# Antibody Fv design against KhpA

The target is the RNA-binding protein KhpA from Candidatus Peregrinibacteria.

Target sequence: MSEDTATLPGYAFLQYVLDALCEDKDQLVIEGKKDELGILLTVRVSERDMGKLIGKGGQTVKALRTLIRIIGGNAAERVNLKILEPDSASLAA

Starting Fv, numbered sequentially along each chain: VH: QVQLVQSGAEVKKPGASVKVSCKASGYTFTDEFMHWVRQAPGQGLEWMGYINLGDGGAKYNEKFRGKATMTSDTSASTAYMELSSLRSDDTAVYYCAREDVAGSGFAYWGQGTTVTVSS VL: DIVMTQSPSTLSASVGDRVTITCKASQDIHNFLAWYQQKPGKAPKLLISDASSLESGVPSRFSGSGSGTEFTLTISSLQPDDFATYFCQQLYGGAITFGQGTKLEIK

Folding the sequences together gives this model.
């Protein structure tokens, strides 16, 4: 059985920050998985929120990854963050 | 800037053990993961596992369970990997490596430690 | 384990050529793929992260593309410094695995 993704280290923090940063909250999707490599948190946002999340020279996403790594380390887990491309299937629809 | 400096080359006989060190400098060591990768002569790269340098928790590639033991000394900013019961097929270059927090991939590598096992 | 298969195993090329190296994953790894260059006696050097993101200080003649299960590394105009062995690496999950390598030789 999959572990409840909302309890993964870093998930609540990421949700809180992205709720504050994103304008299109209904397109914000945060998912998580855990395996032998550790925990992976993935994020999808609207196209217009994407630039905001990446930031100039990638500085915003780098800051988020740094904080997520620290939170994961405090819980003895390797936690990674990835911003996914907008779902191309939705473009066809 | 991050630098990883490994201990020098080792020549060992079968049955012995060896402990390779990797000293990190440039940033705080406690919240980062250190990976170990080996490369046998003329071969590709094999991931051995990683250690959390803050709490010493390690995860191993199944292939190296029982062969490798990873430890750390946070006060010395140093990671260690011990290889036990050495055999000739443990001859390889052993690298420590670290991810860049911003991207996926091992952005920082030690210079490598050659371990030669011969009778 | 996620198997990473590179092709070709060896590639002979001349300065100025455009070369491509292919890496296939045994399952979907999204864009969690890195490319490395390694010269004899040296540690690998990270060239590309996240399938297509060029690392700082890497010449712009290097580029990466692909997602899912098929990825390419392209060198647009080969330079003498580029003759080396290249490895792909998946960091999506499980045990981290590398491709077997592609040796890029002068000729």
């Amino acid at each position: 059985m999959s572990e409840d993704t909302a309890t993964l280290p870093g998930y609540a923090f990421l949700q809180y920050v992205l709720d504050a940063l994103c304008e299109d909250k209904d397109q914000l999707v945060i998912e998580g998985k855990k395996d032998e490599l550790g925990i992976l948190l993935t994020v999808r946002v609207s196209e217009r929120d994407m630039g905001k999340l990446i930031g100039k020279g990638g500085q915003t996403v780098k800051a988020l990854r740094t904080l997520i790594r620290i939170i994961g380390g405090n819980a003895a887990e390797r936690v990674n963050l990835k911003i996914l491309e907008p779902d191309s299937a939705s473009l066809a629809a | 800037q991050v630098q990883l400096v490994q201990s020098g080359a080792e020549v060992k006989k079968p049955g012995a053990s060896v402990k390779v060190s990797c000293k990190a400098s440039g940033y705080t060591f406690t919240d980062e993961f250190m990976h170990w990768v080996r490369q046998a002569p003329g071969q590709g790269l094999e991931w051995m596992g990683y250690i959390n340098l803050g709490d010493g928790g390690a995860k191993y590639n199944e292939k190296f369970r029982g062969k490798a033991t990873m430890t750390s000394d946070t006060s010395a900013s140093t990671a260690y990997m011990e290889l036990s019961s050495l055999r000739s097929d443990d001859t390889a270059v052993y690298y420590c490596a670290r991810e860049d927090v911003a991207g996926s991939g091992f952005a920082y590598w030690g210079q490598g430690t050659t371990v030669t096992v011969s009778s | 384990d996620i198997v990473m298969t590179q092709s070709p195993s060896t590639l002979s090329a001349s300065v100025g050529d455009r070369v491509t190296i292919t890496c296939k994953a045994s399952q979907d790894i999204h864009n969690f793929l890195a490319w490395y260059q390694q010269k004899p006696g040296k540690a690998p050097k990270l060239l590309i992260s996240d399938a297509s993101s060029l690392e700082s200080g890497v010449p712009s003649r290097f580029s990466g593309s692909g997602s899912g299960t098929e990825f390419t590394l392209t060198i647009s105009s080969l330079q003498p410094d580029d003759f080396a062995t290249y490895f792909c690496q998946q960091l999506y999950g499980g045990a981290i695995t590398f491709g077997q390598g592609t040796k890029l030789e002068i000729k």

Nothing here is measured: all structures and binding effects are computed predictions.

Mutant 1. VH S104->H puts an imidazole ring in CDR-H3, and VL Y92->V removes an aromatic ring from CDR-L3. The starting design, the first incumbent, has no reliable placement on the target, so neither old residue has known contacts. With these swaps, the predicted association seems to deteriorate. The mutant cannot be placed either, leaving the loss unexplained, and both swaps are dropped.

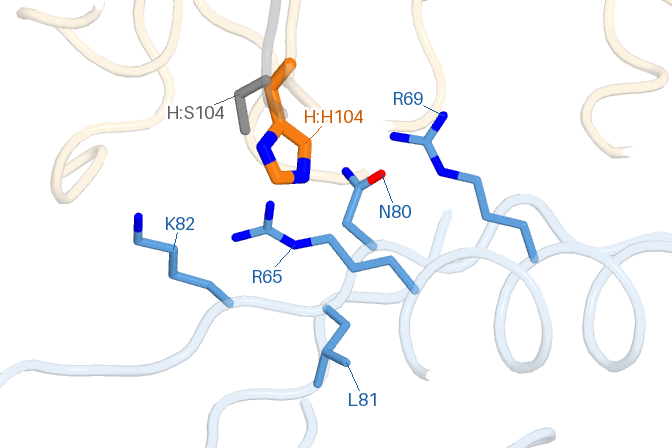
VH S104->H with target R65, R69, N80, L81 and K82; close-ups show the old side chain in gray, the new one in orange and target residues in blue. In every panel, a dashed line is a polar contact in that particular model; only those that persist from model to model count as bonds in the text.

Mutant 2. VH D31->K and VH G103->R add positive charge to CDR-H1 and CDR-H3, while VL I96->V shortens a CDR-L3 side chain. Modeling suggests that the binder loses affinity, so the incumbent stays. No dependable pose shows whether the charge is responsible.

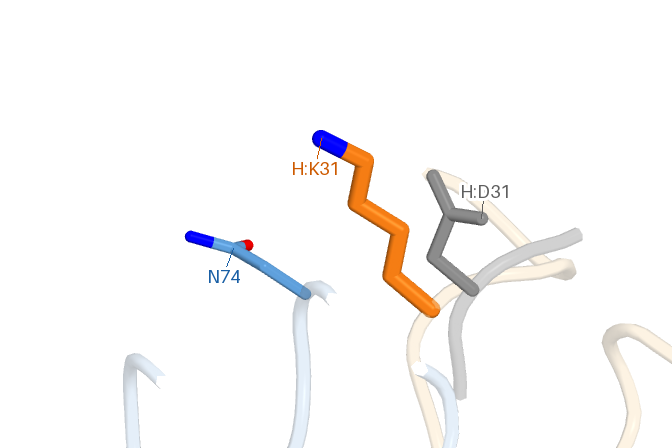
VH D31->K with target N74, the incumbent laid onto the mutant's pose.

Mutant 3. VH D31->E lengthens an acid, VL D50->L removes one from CDR-L2, and VL L91->T makes CDR-L3 more polar. Predicted binding, given these swaps, probably drops. The binding mode remains uncertain, and none is kept.

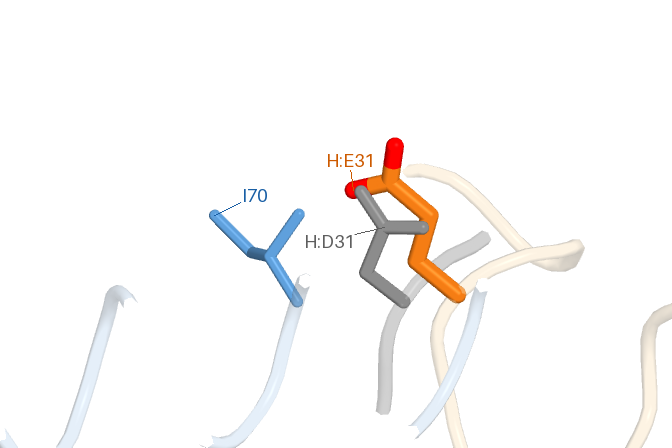
VH D31->E with target I70.

Mutant 4. VH Y50->L takes a ring out of CDR-H2, VH E99->N neutralizes a CDR-H3 acid, and VL L91->Y adds bulk to CDR-L3. The likely effect is that modeled binding gets weaker. There are no trustworthy contacts to interpret, and the incumbent stands.

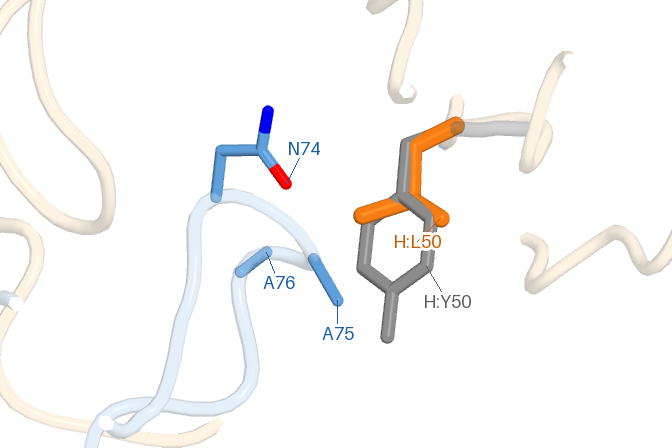
VH Y50->L with target N74, A75 and A76, the incumbent laid onto the mutant's pose.

Mutant 5. VH F33->D and VH Y50->E replace aromatics in CDR-H1 and CDR-H2 with acids, and VL G93->S adds a hydroxyl to CDR-L3. In this mutant, the bond with the target is predicted to be weaker than in the incumbent. Its placement is too uncertain to suggest why, and all three swaps are discarded.

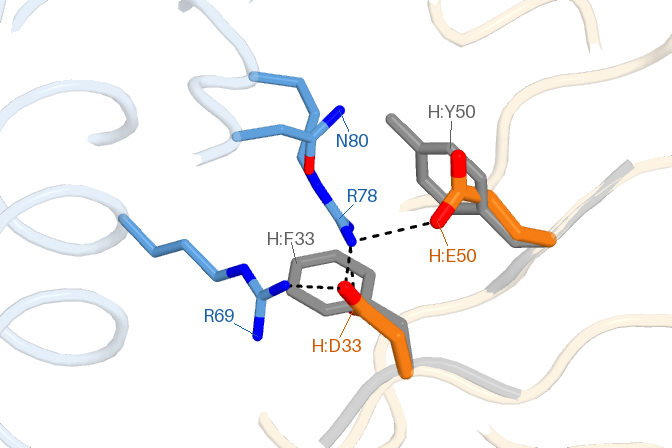
VH Y50->E and VH F33->D with target R69, R78 and N80, the incumbent laid onto the mutant's pose.

Mutant 6. VL D50->R alone reverses a charge in CDR-L2. Bearing this swap, the binder is expected to bind less strongly, so the aspartate stays. The result hints that an acid is useful here, though no reliable pose identifies a partner.

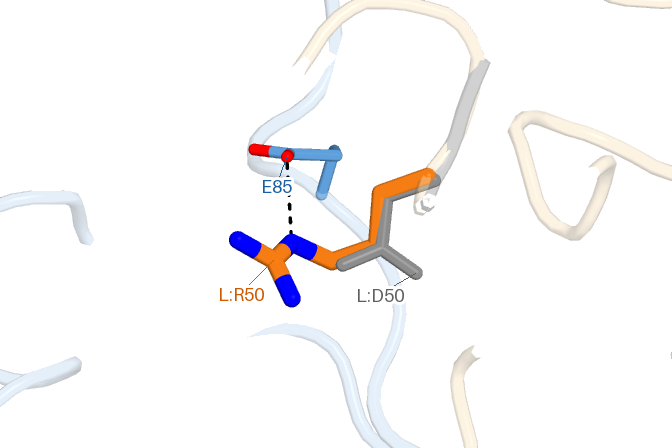
VL D50->R with target E85, the incumbent laid onto the mutant's pose.

Mutant 7. VH Y50->H gives CDR-H2 a smaller, more polar ring, and VL G93->P restricts the CDR-L3 backbone. With this pair, the modeled association seems to worsen. No contacts can be assigned to explain it, and the starting design remains the incumbent.

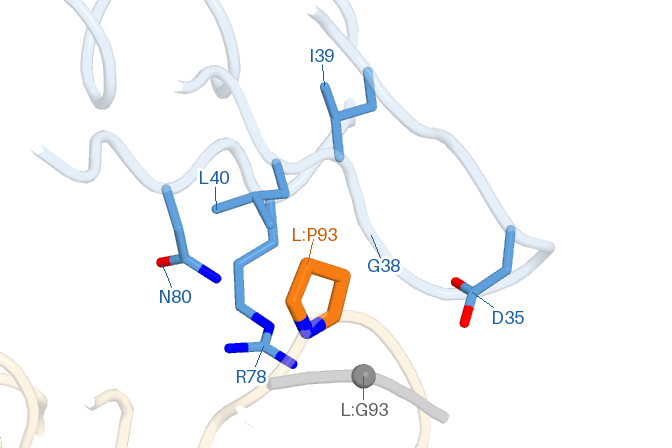
VL G93->P with target D35, G38, I39, L40, R78 and N80, the incumbent laid onto the mutant's pose.

Mutant 8. VH F33->A and VL F32->M replace phenyl rings in CDR-H1 and CDR-L1, and VL A95->P stiffens CDR-L3. Modeling suggests that the binder gains affinity, and this mutant becomes the incumbent. A credible pose now appears. VL M32 rests against L40 and K82 on the target's strands, while VH A33 grazes target R78 and VL P95 grazes target E36. Flexible methionine plausibly fits well over a leucine and the hydrocarbon stem of a lysine, but the swaps arrive together and none can take sole credit.

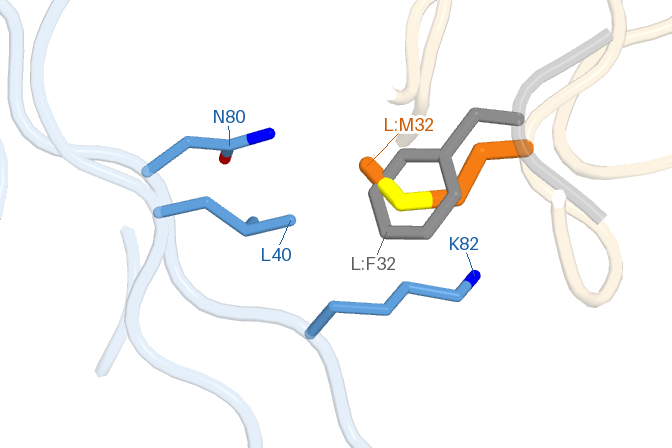
VL F32->M with target L40, N80 and K82.

Mutant 9. VH A102->S and VL G93->S each add a hydroxyl. In the incumbent, VH A102 in CDR-H3 has a backbone hydrogen bond to target R65, and VL G93 only brushes target K33, D35 and L37. Computed binding, given these swaps, rises, and both are carried forward. VH S102 makes only glancing contact with target R65, whereas VL S93 hydrogen-bonds to target K33 and D35. Those bonds are the likelier source of the gain, since a hydroxyl can accept from lysine and donate to aspartate. The VL swap is not isolated, however, and it also appears in the unsuccessful mutant 5.

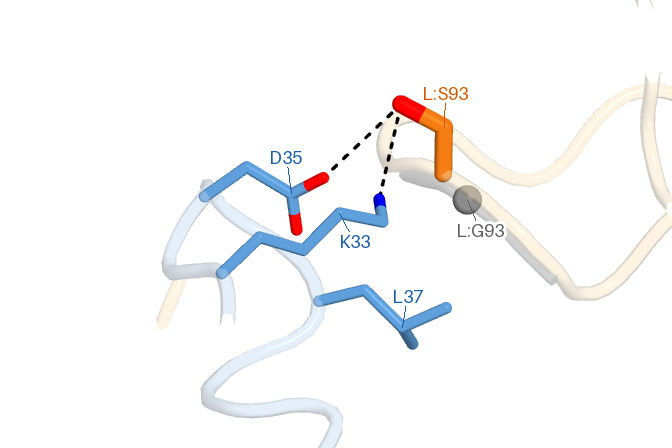
VL G93->S with target K33, D35 and L37.

Mutant 10. VL D50->K replaces an aspartate that forms a salt bridge with target K82. The predicted effect is that binding gets weaker, and the incumbent stays. VL K50 finds no stable partner. Elsewhere, VH D31 takes over from VH E32 in pairing with target R69, and VH D55 leaves target A76. Trading an attraction to target K82 for a like charge is the probable cause, consistent with the arginine in mutant 6.

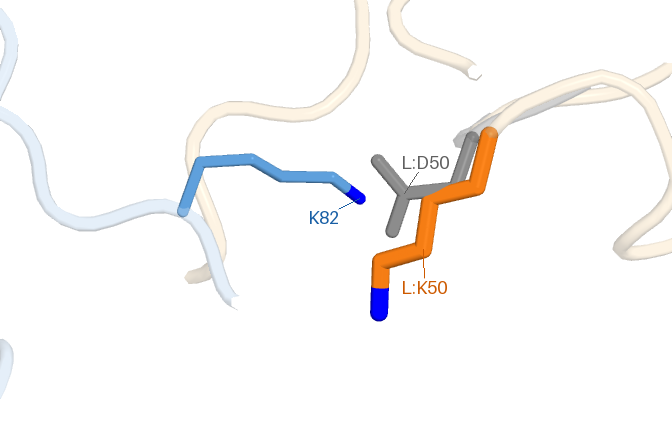
VL D50->K with target K82.

Mutant 11. VL G94->P changes a CDR-L3 glycine that makes a backbone hydrogen bond to target D35. In this mutant, the modeled bond with the target is far weaker than in the incumbent, and the swap is rejected. The binder no longer has a credible pose. Proline lacks an amide hydrogen and cannot adopt many of glycine's backbone angles, so it may break the hydrogen bond or distort the loop.

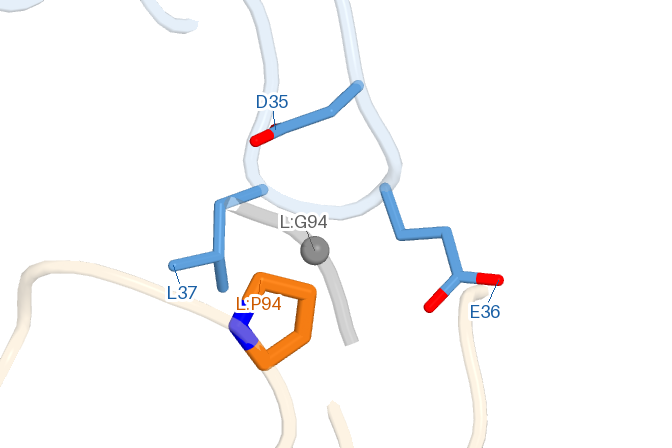
VL G94->P with target D35, E36 and L37.

Mutant 12. VH E32->A, VH E99->R and VL Y92->V come together. VH E32 forms a salt bridge with target R69, and VH E99 with both R69 and R78. VL Y92 lies against target K33 and L40, with a backbone hydrogen bond to the former. Bearing these swaps, the binder is predicted to bind much less strongly, so none is kept. Its placement becomes unreliable. Removing two acids and setting an arginine opposite two target arginines is a plausible cause, though the lost tyrosine packing may also matter.

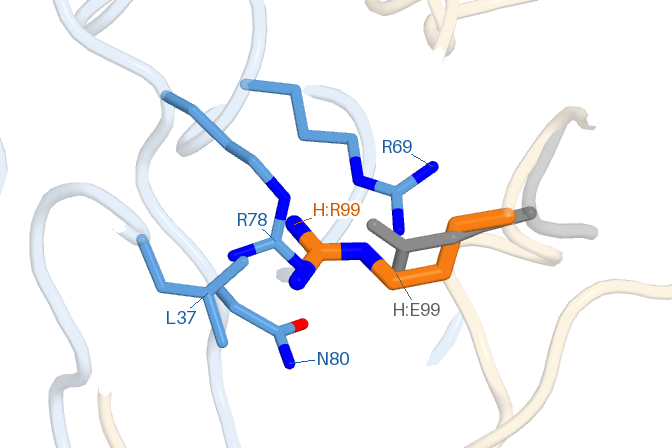
VH E99->R with target L37, R69, R78 and N80, the mutant laid onto the incumbent's pose.

Mutant 13. VL H30->I, VL S93->Y and VL P95->H alter CDR-L1 and CDR-L3. In the incumbent, the histidine sits against target L84, the serine hydrogen-bonds to target K33 and D35, and the proline rests on target E36. With these swaps, the predicted association seems to deteriorate sharply, and the incumbent stands. No convincing pose remains. Tyrosine may be too large to reproduce serine's bonds, but its effect cannot be separated from the other two.

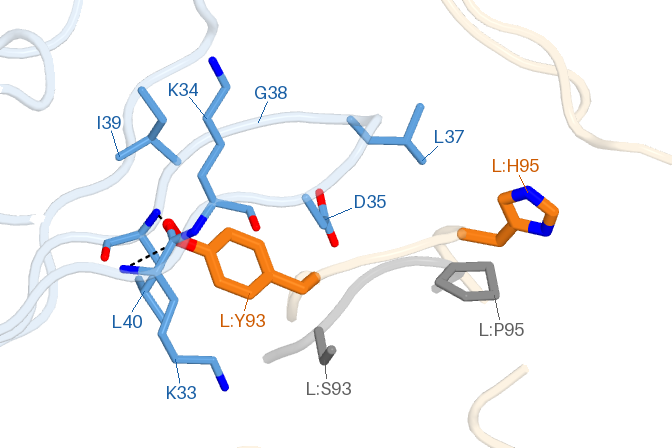
VL S93->Y and VL P95->H with target K33, K34, D35 and L37 through L40.

Mutant 14. VH D55->S changes a CDR-H2 residue lying against target A76, and VL G94->D changes the glycine bonded to target D35. Modeling suggests that the binder loses a great deal of affinity, and both swaps are dropped. New contacts cannot be assigned. The added aspartate may be repelled by target D35 and E36. Read alongside mutant 11, the result also suggests that this position needs glycine's small size or backbone freedom.

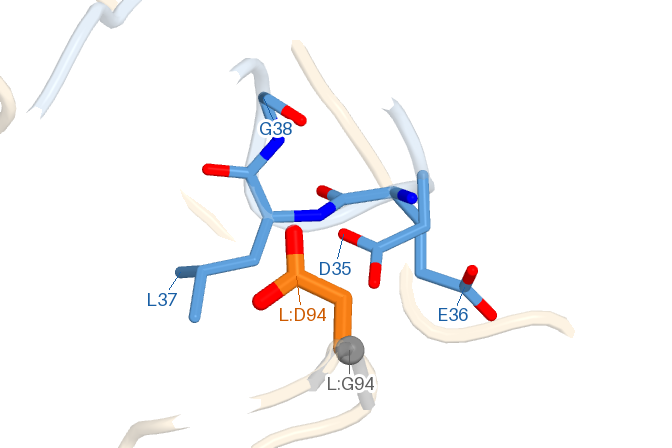
VL G94->D with target D35, E36, L37 and G38, the mutant laid onto the incumbent's pose.

Mutant 15. VH A33->Y enlarges a CDR-H1 residue that only grazes target R78. Predicted binding, given this swap, rises, and the mutant becomes the incumbent. VH Y33 lies against target R69 and R78 and hydrogen-bonds to the backbone of target E77. On the target's helix, VH V101 now meets R65 and R69, and VH S102 settles against R65. The salt bridge from VH E32 to target R69 goes, as does the packing of VH D55 on target A76 and VH K59 on target E36. The ring probably offers the arginines a broad surface, while its hydroxyl makes a bond unavailable to alanine or the original phenylalanine.

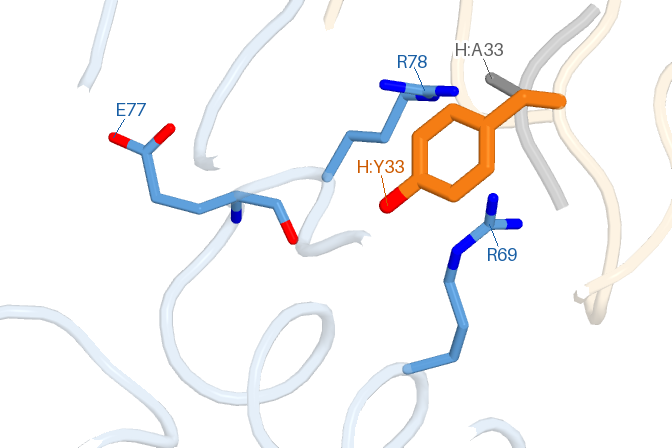
VH A33->Y with target R69, E77 and R78.

Mutant 15 is the best design overall, predicted to bind far better than the start, with moderate confidence in its modeled interface. Relative to the start, it carries VH F33->Y, VH A102->S, VL F32->M, VL G93->S and VL A95->P.

Final Fv: VH: QVQLVQSGAEVKKPGASVKVSCKASGYTFTDEYMHWVRQAPGQGLEWMGYINLGDGGAKYNEKFRGKATMTSDTSASTAYMELSSLRSDDTAVYYCAREDVSGSGFAYWGQGTTVTVSS VL: DIVMTQSPSTLSASVGDRVTITCKASQDIHNMLAWYQQKPGKAPKLLISDASSLESGVPSRFSGSGSGTEFTLTISSLQPDDFATYFCQQLYSGPITFGQGTKLEIK

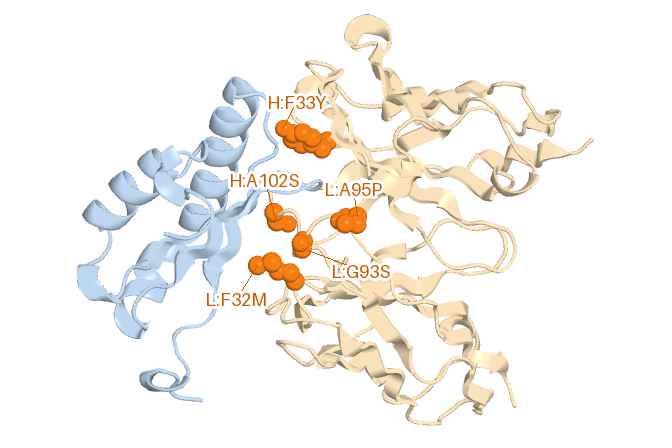
The final complex, with the target in pale blue, the binder in pale orange and side chains that differ from the start as orange spheres.

The predictions favor a binder that meets KhpA's basic residues with acids and close packing. Target R69 and R78 are served by an acid at VH 99 and tyrosine at VH 33, supported by VH Y50 against target L37 and R78 and VH V101 against the helix. Target K82 calls for an acid at VL 50, with hydrogen bonds from VH S102 and VH S104 and a flexible hydrophobic residue such as methionine at VL 32.

Along target K33 to L40, the models favor a CDR-L3 with tyrosine at VL 92 for packing, a small hydroxyl at VL 93 and glycine at VL 94. The clearest things to avoid are positive charge at VL 50 and proline at VL 94. Combined swaps also argue, less directly, against losing the acid at VH 99, adding bulk at VL 93 or placing an acid at VL 94.